Designing a minibinder for a Parcubacteria ribosomal subunit interface protein

The starting design is a helical minibinder of 71 residues that rests its first and third helices against the target, a ribosomal subunit interface protein from the Parcubacteria group. All structures and binding outcomes here are computed predictions, and none was measured in an experiment.

Target sequence: MVVDIKGTNLELTPALKKYATEKIASLVKFYPGLIQARIELERTTKHHHKGEVWRAESNISGPQHLFRAEAMANDIYAAIDAMKDELKRELQALKEKRARFVRRARRAKVGR

Starting design: NSEEEERDRLKDRLVRALARFSMAYSRGDKEEMRRQIDELKIIVRLLEALGDEDVEAFKEAVRFLEEVARQ

Backbone model:
């Protein structure tokens, strides 16, 4: 999987790039067919009375699926974590559905 | 069991190699991209020997990265 990162109103330090890249790359353990991820990291000022809000968004493509998640937090690392956790839940659910299908197919084949 | 632990370690290595590939890609470091492809091929071969159910998807992913590295 290839990870590409865009920053909006923030500095993309080497440490931040590494953190986001490794978090998203870890998703291949739950869905091996992931091809490309486009990540956007942003500092927004839409909540003036609450201070700054950090946003992380990812669009990840597989062979036949597109996955998107978005999260906001008071810290960019927390926003990345929340975004990744949302994607992980989606990928685990899809993998479990496929595993149940494979078990039924094997039982039908043996039952002949 | 030790076979399941070995598979988990191999998948952790695979994730780290993918991350190094992506960071090399972002800076245009084709030599490092190639090194990580070679590491990925070793890992996939070892996972295949353990009978990992995801091996064919990993092989497809490596082929895609090879195409990216050639450009």
């Amino acid at each position: 999987m290839v990870v590409d990162i865009k920053g909006t109103n923030l500095e993309l330090t080497p440490a931040l790039k590494k953190y986001a890249t490794e978090k998203i790359a870890s998703l291949v353990k739950f869905y091996p067919g992931l091809i490309q991820a486009r990540i956007e990291l942003e500092r927004t000022t839409k909540h003036h009375h609450k201070g700054e809000v950090w946003r992380a968004e990812s669009n990840i493509s597989g062979p036949q699926h597109l996955f998107r998640a978005e999260a906001m937090a008071n810290d960019i690392y927390a926003a990345i974590d929340a975004m990744k956790d949302e994607l992980k839940r989606e990928l685990q659910a899809l993998k479990e559905k496929r595993a149940r299908f494979v078990r039924r197919a094997r039982r039908a084949k043996v039952g002949r | 069991n030790s076979e399941e632990e070995e598979r988990d370690r191999l998948k952790d290595r695979l994730v780290r190699a993918l991350a190094r590939f992506s960071m090399a890609y972002s800076r245009g470091d084709k030599e490092e991209m190639r090194r990580q492809i070679d590491e990925l091929k070793i890992i996939v071969r070892l996972l295949e020997a353990l009978g990992d159910e995801d091996v064919e998807a990993f092989k497809e992913a490596v082929r895609f990265l090879e195409e990216v590295a050639r450009q």

On binder helix 1, K11, V15, L18, A19 and M23 lie along a target helix from K18 to K29, and binder D12 forms a salt bridge with target K29. Binder S22 hydrogen bonds to the backbone of target M1 and V3, while binder Y25 touches target V2. On helix 3, D54, A57 and F58 gather around target P32, and F64 meets target I35. This design is the current lead until a mutant improves on it.

What does D54I, on binder helix 3, do? It is predicted to weaken binding greatly. The aspartate sat against the target's loop residue P32, whereas the mutant cannot be placed reliably. A branched hydrophobic side chain may suit this spot less than a small polar one, though no contacts are available to confirm it.

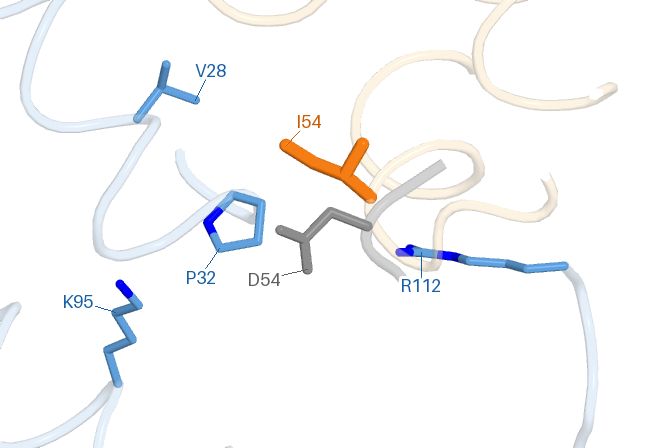
D54I beside target V28, P32, K95 and R112, with the old side chain in gray, the new one in orange and target residues in blue. Dashes in these pictures mark polar contacts in a single prediction; the text follows the consensus of the predictions, so the two can differ.

How does Y25F fare on helix 1? This substitution is predicted to destabilize the complex. Tyrosine lay against V2 on a target strand, and with phenylalanine the binding geometry is uncertain. Only the hydroxyl is removed, which suggests that the ring's polar tip matters, although the V2 contact does not show why.

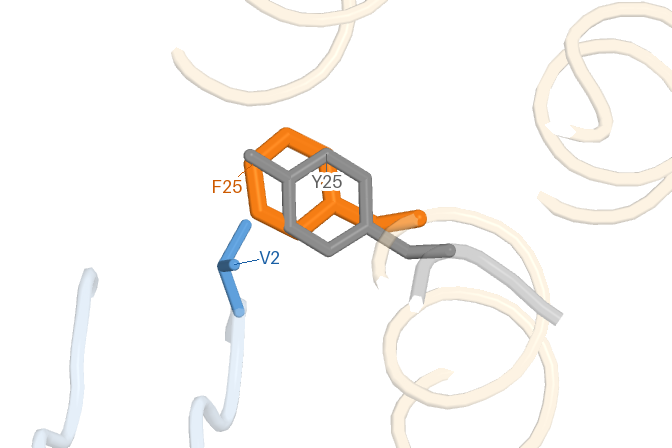
Y25F next to target V2.

What follows from F58L, on helix 3? Binding is predicted to weaken sharply, so the starting design stays. Phenylalanine covered target P32, and the leucine mutant finds no dependable placement. Aromatic rings stack well on proline, and leucine probably cannot supply the same flat face.

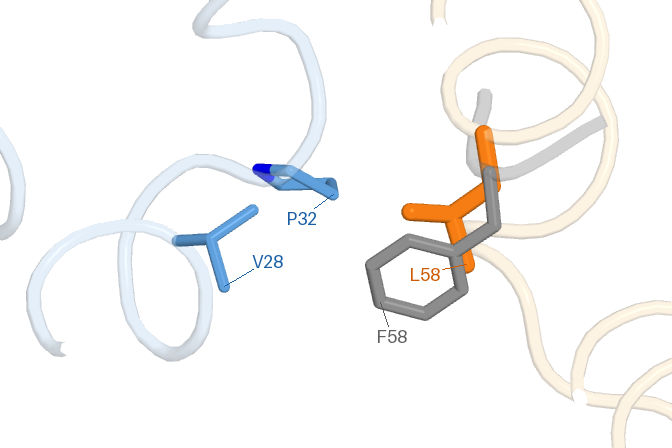
F58L with target V28 and P32.

What happens with S26Q, on helix 1? It is predicted to strengthen binding greatly, and the mutant becomes the current lead. Serine made no lasting contact. Glutamine hydrogen bonds to the target's V3 backbone and to T21, and leans on target I5. Its extra length apparently lets it fill the space between the target's strand and helix.

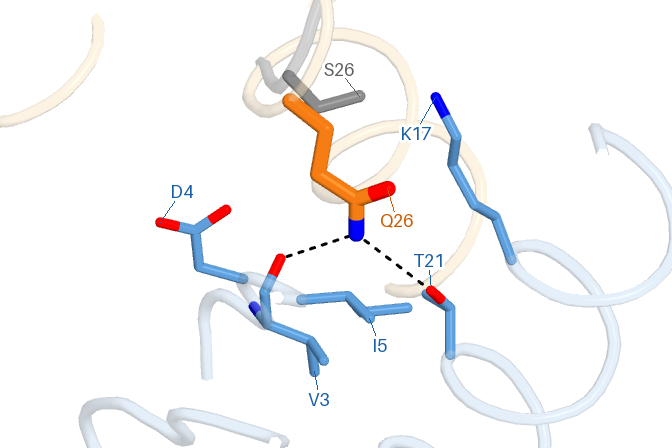
S26Q among target V3, D4, I5, K17 and T21.

How does Q26L compare at that same position? Predicted binding is about unchanged, and glutamine is kept. Leucine gives up the hydrogen bonds but nestles against target V3 and I5, while binder F21, Y25 and F64 gain contacts with target M1, V3 and Q36, respectively. Nonpolar packing seems able to compensate for the lost polar bonds.

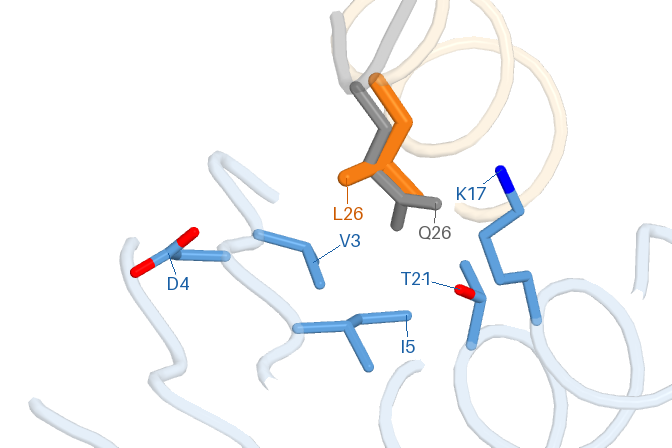
Q26L among target V3, D4, I5, K17 and T21.

What is the effect of S22F, on helix 1? The substitution is predicted to destabilize the complex severely. In the current lead, serine sits against target V3 and hydrogen bonds to its backbone, but the mutant yields no trustworthy arrangement. Phenylalanine's side chain cannot make that bond and is probably too large for a site so close to the strand.

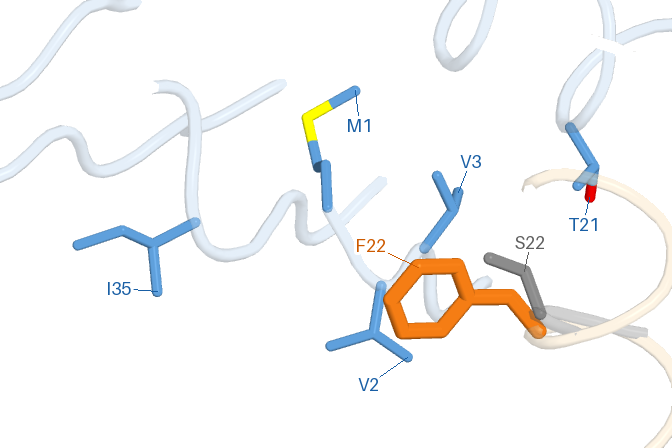
S22F laid onto the earlier design's pose, with target M1, V2, V3, T21 and I35.

How does the complex respond to F58K, on helix 3? Binding is predicted to weaken. The binder adopts a different pose, in which lysine touches target V2 and forms a salt bridge with target D4 instead of covering P32. As with leucine, the ring appears to be missed, and a new salt bridge need not mean a better interface.

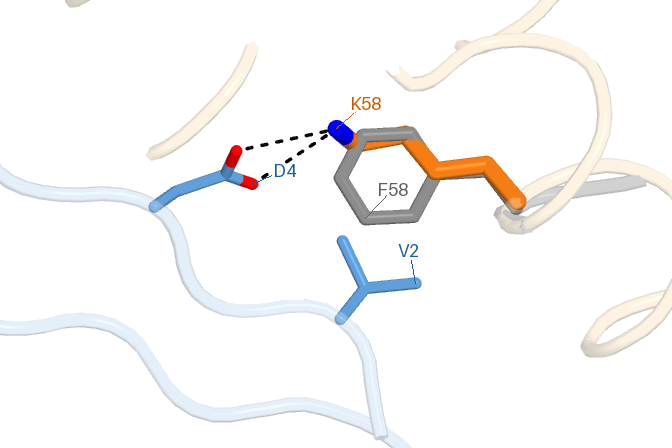
F58K with target V2 and D4, the old binder laid onto the new pose.

What about F64H, farther along helix 3? It is predicted to stabilize the complex and joins S26Q in the current lead. Histidine rests on target I35 just as phenylalanine did, so the contacts do not explain the gain. A smaller, more polar ring may simply be more comfortable here.

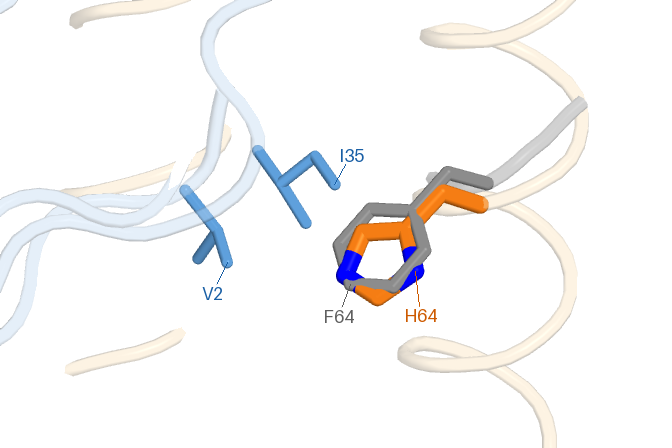
F64H beside target V2 and I35.

What comes of R7I/A19V, both on helix 1? Together they are predicted to strengthen binding, and both are carried forward. Position 7 has no persistent target contact before or after. Valine at 19 keeps alanine's contact with target E22 and adds T21. Elsewhere, binder D8 gains a salt bridge with target K29, binder K11 touches that same lysine, and binder M23 reaches target K17. A snugger fit along the target helix is plausible, but neither substitution can be credited alone.

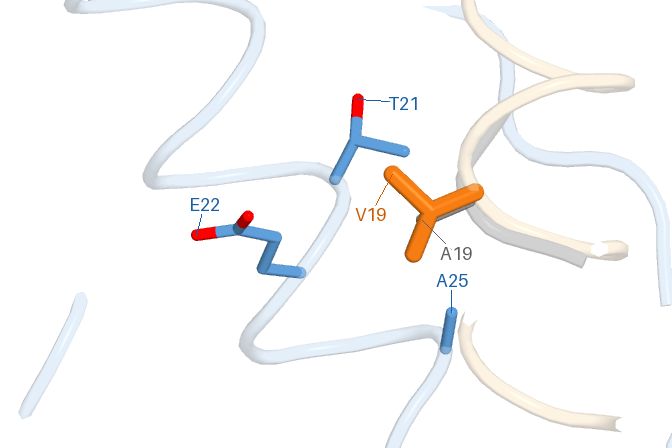
A19V against target T21, E22 and A25.

What does S22A do on helix 1? Predicted binding weakens. Alanine still touches target V3 but loses the hydrogen bond to its backbone. Nearby contacts shift too, with binder Q26 leaving target I5 and binder F21 leaving target V2. Being small is apparently not enough at position 22 without a polar group.

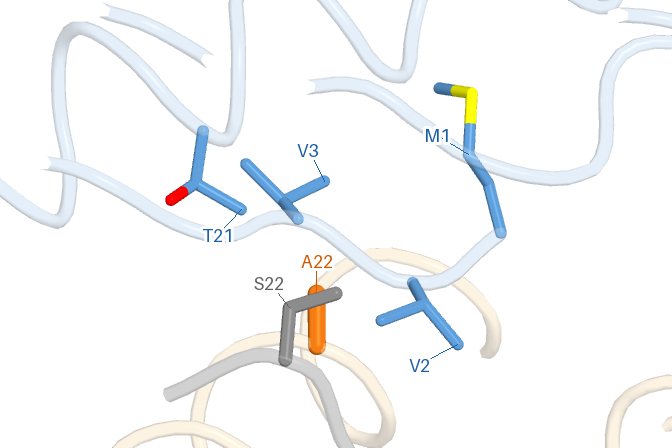
S22A with target M1, V2, V3 and T21.

How does V19A/Q26S, which restores two starting residues, turn out? The pair is predicted to destabilize the complex. Alanine retains target E22 but loses T21, serine lets go of target V3, I5 and T21, and the salt bridge from binder D8 to target K29 disappears. This agrees with the earlier S26Q result, although the share due to position 19 remains unresolved.

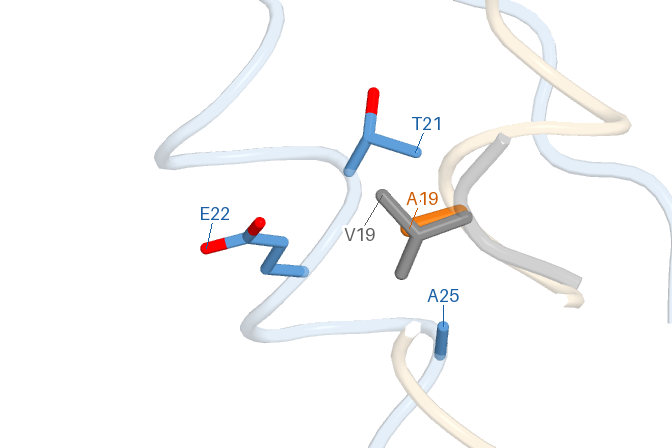
V19A against target T21, E22 and A25.

Does S22N make a difference? It is predicted to leave binding much as it was, so serine stays. Asparagine preserves the hydrogen bond to the target's V3 backbone, bonds to the M1 backbone as well and touches V2. Binder Y25 gains a hydrogen bond to target D4, but binder Q26 loses target I5, and binder F21 and L65 lose target V2. The gains and losses seem to cancel.

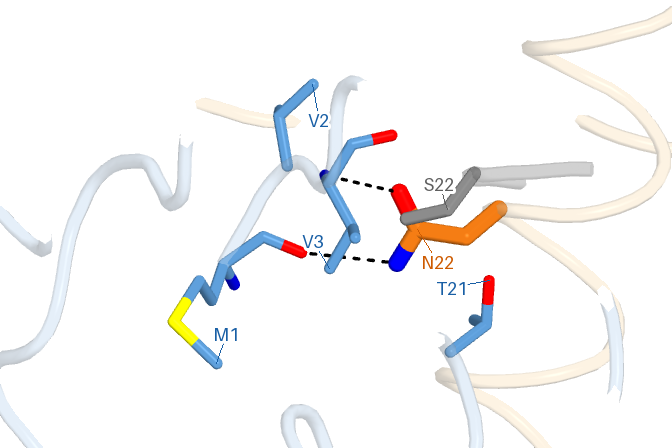
S22N with target M1, V2, V3 and T21.

What results from L65F, on helix 3? The predicted stability of the complex hardly moves, and leucine is retained. Leucine touched target V2, whereas phenylalanine spreads across M1, V2 and I35. Meanwhile binder D8 and K11 lose hold of target K29, so broader packing at one end may be offset at the other.

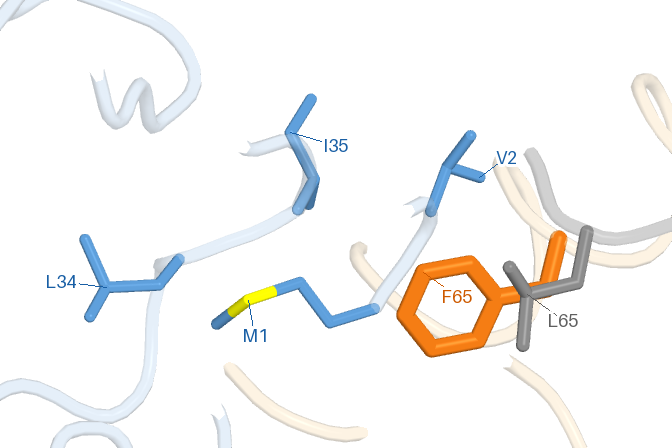
L65F near target M1, V2, L34 and I35.

How does F21K/H64Y, spanning helices 1 and 3, perform? It is predicted to weaken binding by a large margin. Binder F21 lay against target V2, while lysine only grazes M1 and V2. Tyrosine at 64 keeps histidine's contact with target I35, but binder S22 loses its hydrogen bond to the target strand. A charge beside nonpolar residues could be responsible, as could the larger ring at 64, and this mutant cannot separate them.

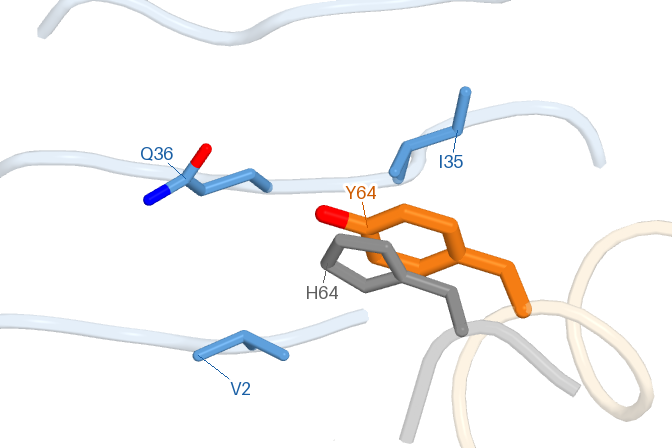
H64Y beside target V2, I35 and Q36.

What happens with K11L/D54S, also on helices 1 and 3? No real change in binding is predicted, and the current lead stands. Leucine takes over the contact with target K29, and serine the one with target P32. Neither original charge seems essential, at least in this pairing. Compared with D54I, the result suggests that position 54 prefers something small and polar.

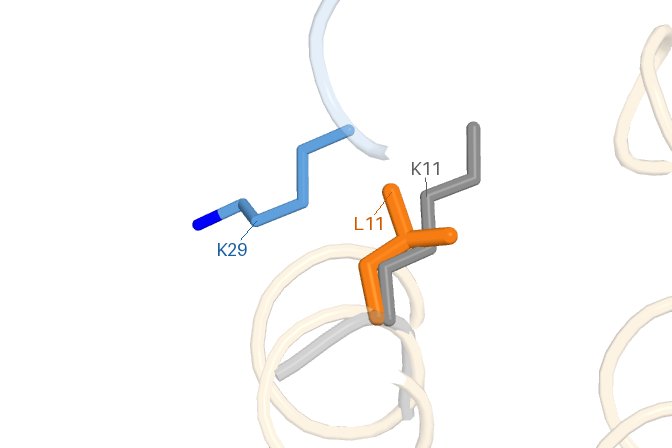
K11L next to target K29.

What is the consequence of L18K, on helix 1? This substitution is predicted to destabilize the complex greatly. The new lysine still reaches target V28, as leucine did, and binder L65 even gains target M1. The likely cost is chemical, since a charged group is taken partly out of water and set against a nonpolar patch.

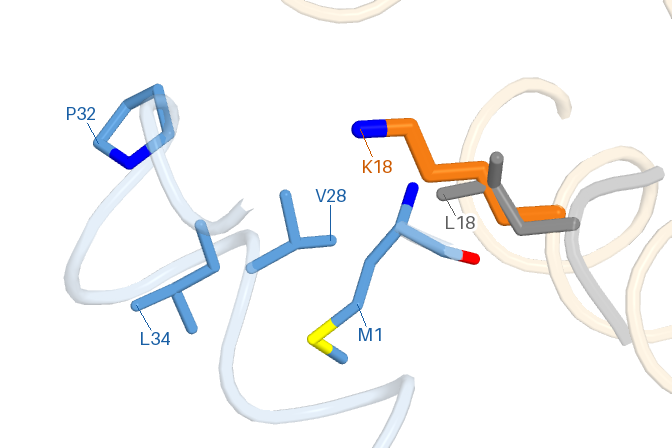
Binder L18K among target M1, V28, P32 and L34.

How does K11R/F21I, on helix 1, compare with the current lead? Predicted binding is about equal, and neither substitution is adopted. Arginine stays against target K29 and adds a hydrogen bond to its backbone, while isoleucine loses phenylalanine's contact with target V2. Either these effects balance or neither matters much.

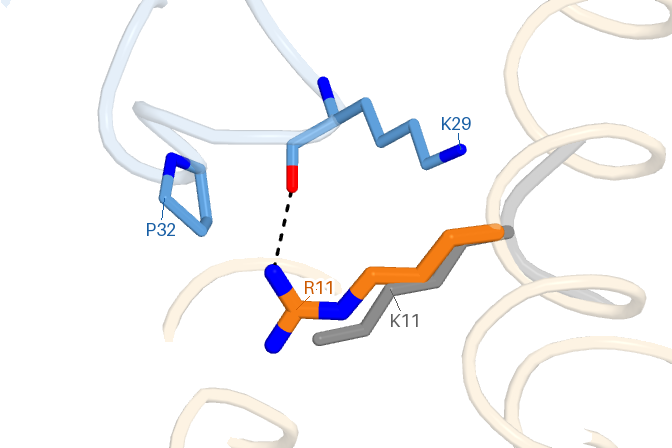
K11R with target K29 and P32.

What does Q26W do on helix 1? A large weakening of binding is predicted. Tryptophan touches target I5 and K17 but lacks glutamine's hydrogen bonds to V3 and T21, and binder M23 comes away from target T21. Because leucine did without those bonds at no apparent cost, the bulk of the ring is the likelier problem.

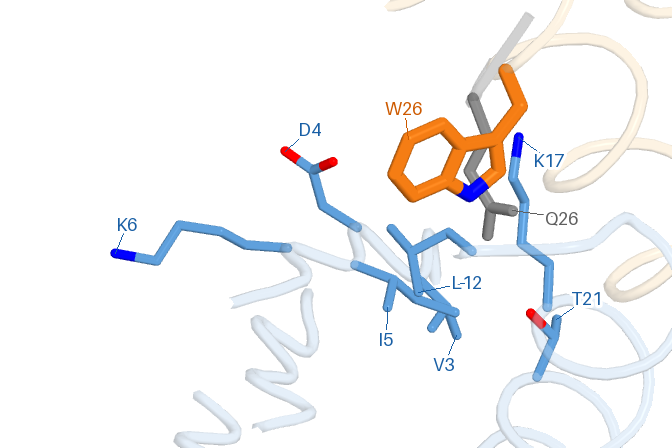
Q26W among target V3, D4, I5, K6, L12, K17 and T21.

The best design overall is R7I/A19V/S26Q/F64H. It is predicted to bind far more strongly than the starting design, and its interface is modelled with confidence.

Final design: NSEEEEIDRLKDRLVRALVRFSMAYQRGDKEEMRRQIDELKIIVRLLEALGDEDVEAFKEAVRHLEEVARQ

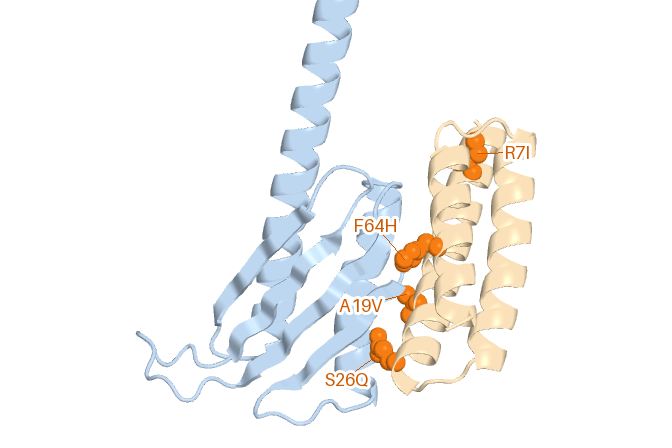
The whole final complex, with the target in pale blue, the binder in pale orange and the side chains of R7I/A19V/S26Q/F64H as orange spheres.

The predictions favor a binder whose first helix engages both the target's N-terminal strand and its neighboring helix. Binder position 22 needs a compact side chain that can hydrogen bond to the target's V3 backbone, such as serine or asparagine. Position 26 does best with a medium-sized residue, glutamine or leucine, that reaches target V3 and I5. Tyrosine is preferred to phenylalanine at 25, and leucine at 18 suits target V28. Valine at 19 fits against target T21 and E22, though its predicted benefit came together with isoleucine at 7.

On helix 3, the predictions favor phenylalanine at 58 and a small polar residue at 54 around target P32, with histidine at 64 against target I35. Binder positions 11 and 65 appear more forgiving. They disfavor large rings at 22 or 26, alanine at 22, lysine at 18, isoleucine at 54, loss of the ring at 58, and the F21K/H64Y pair. Across these sites, a side chain's size and polarity are a better guide to predicted binding than added contacts alone.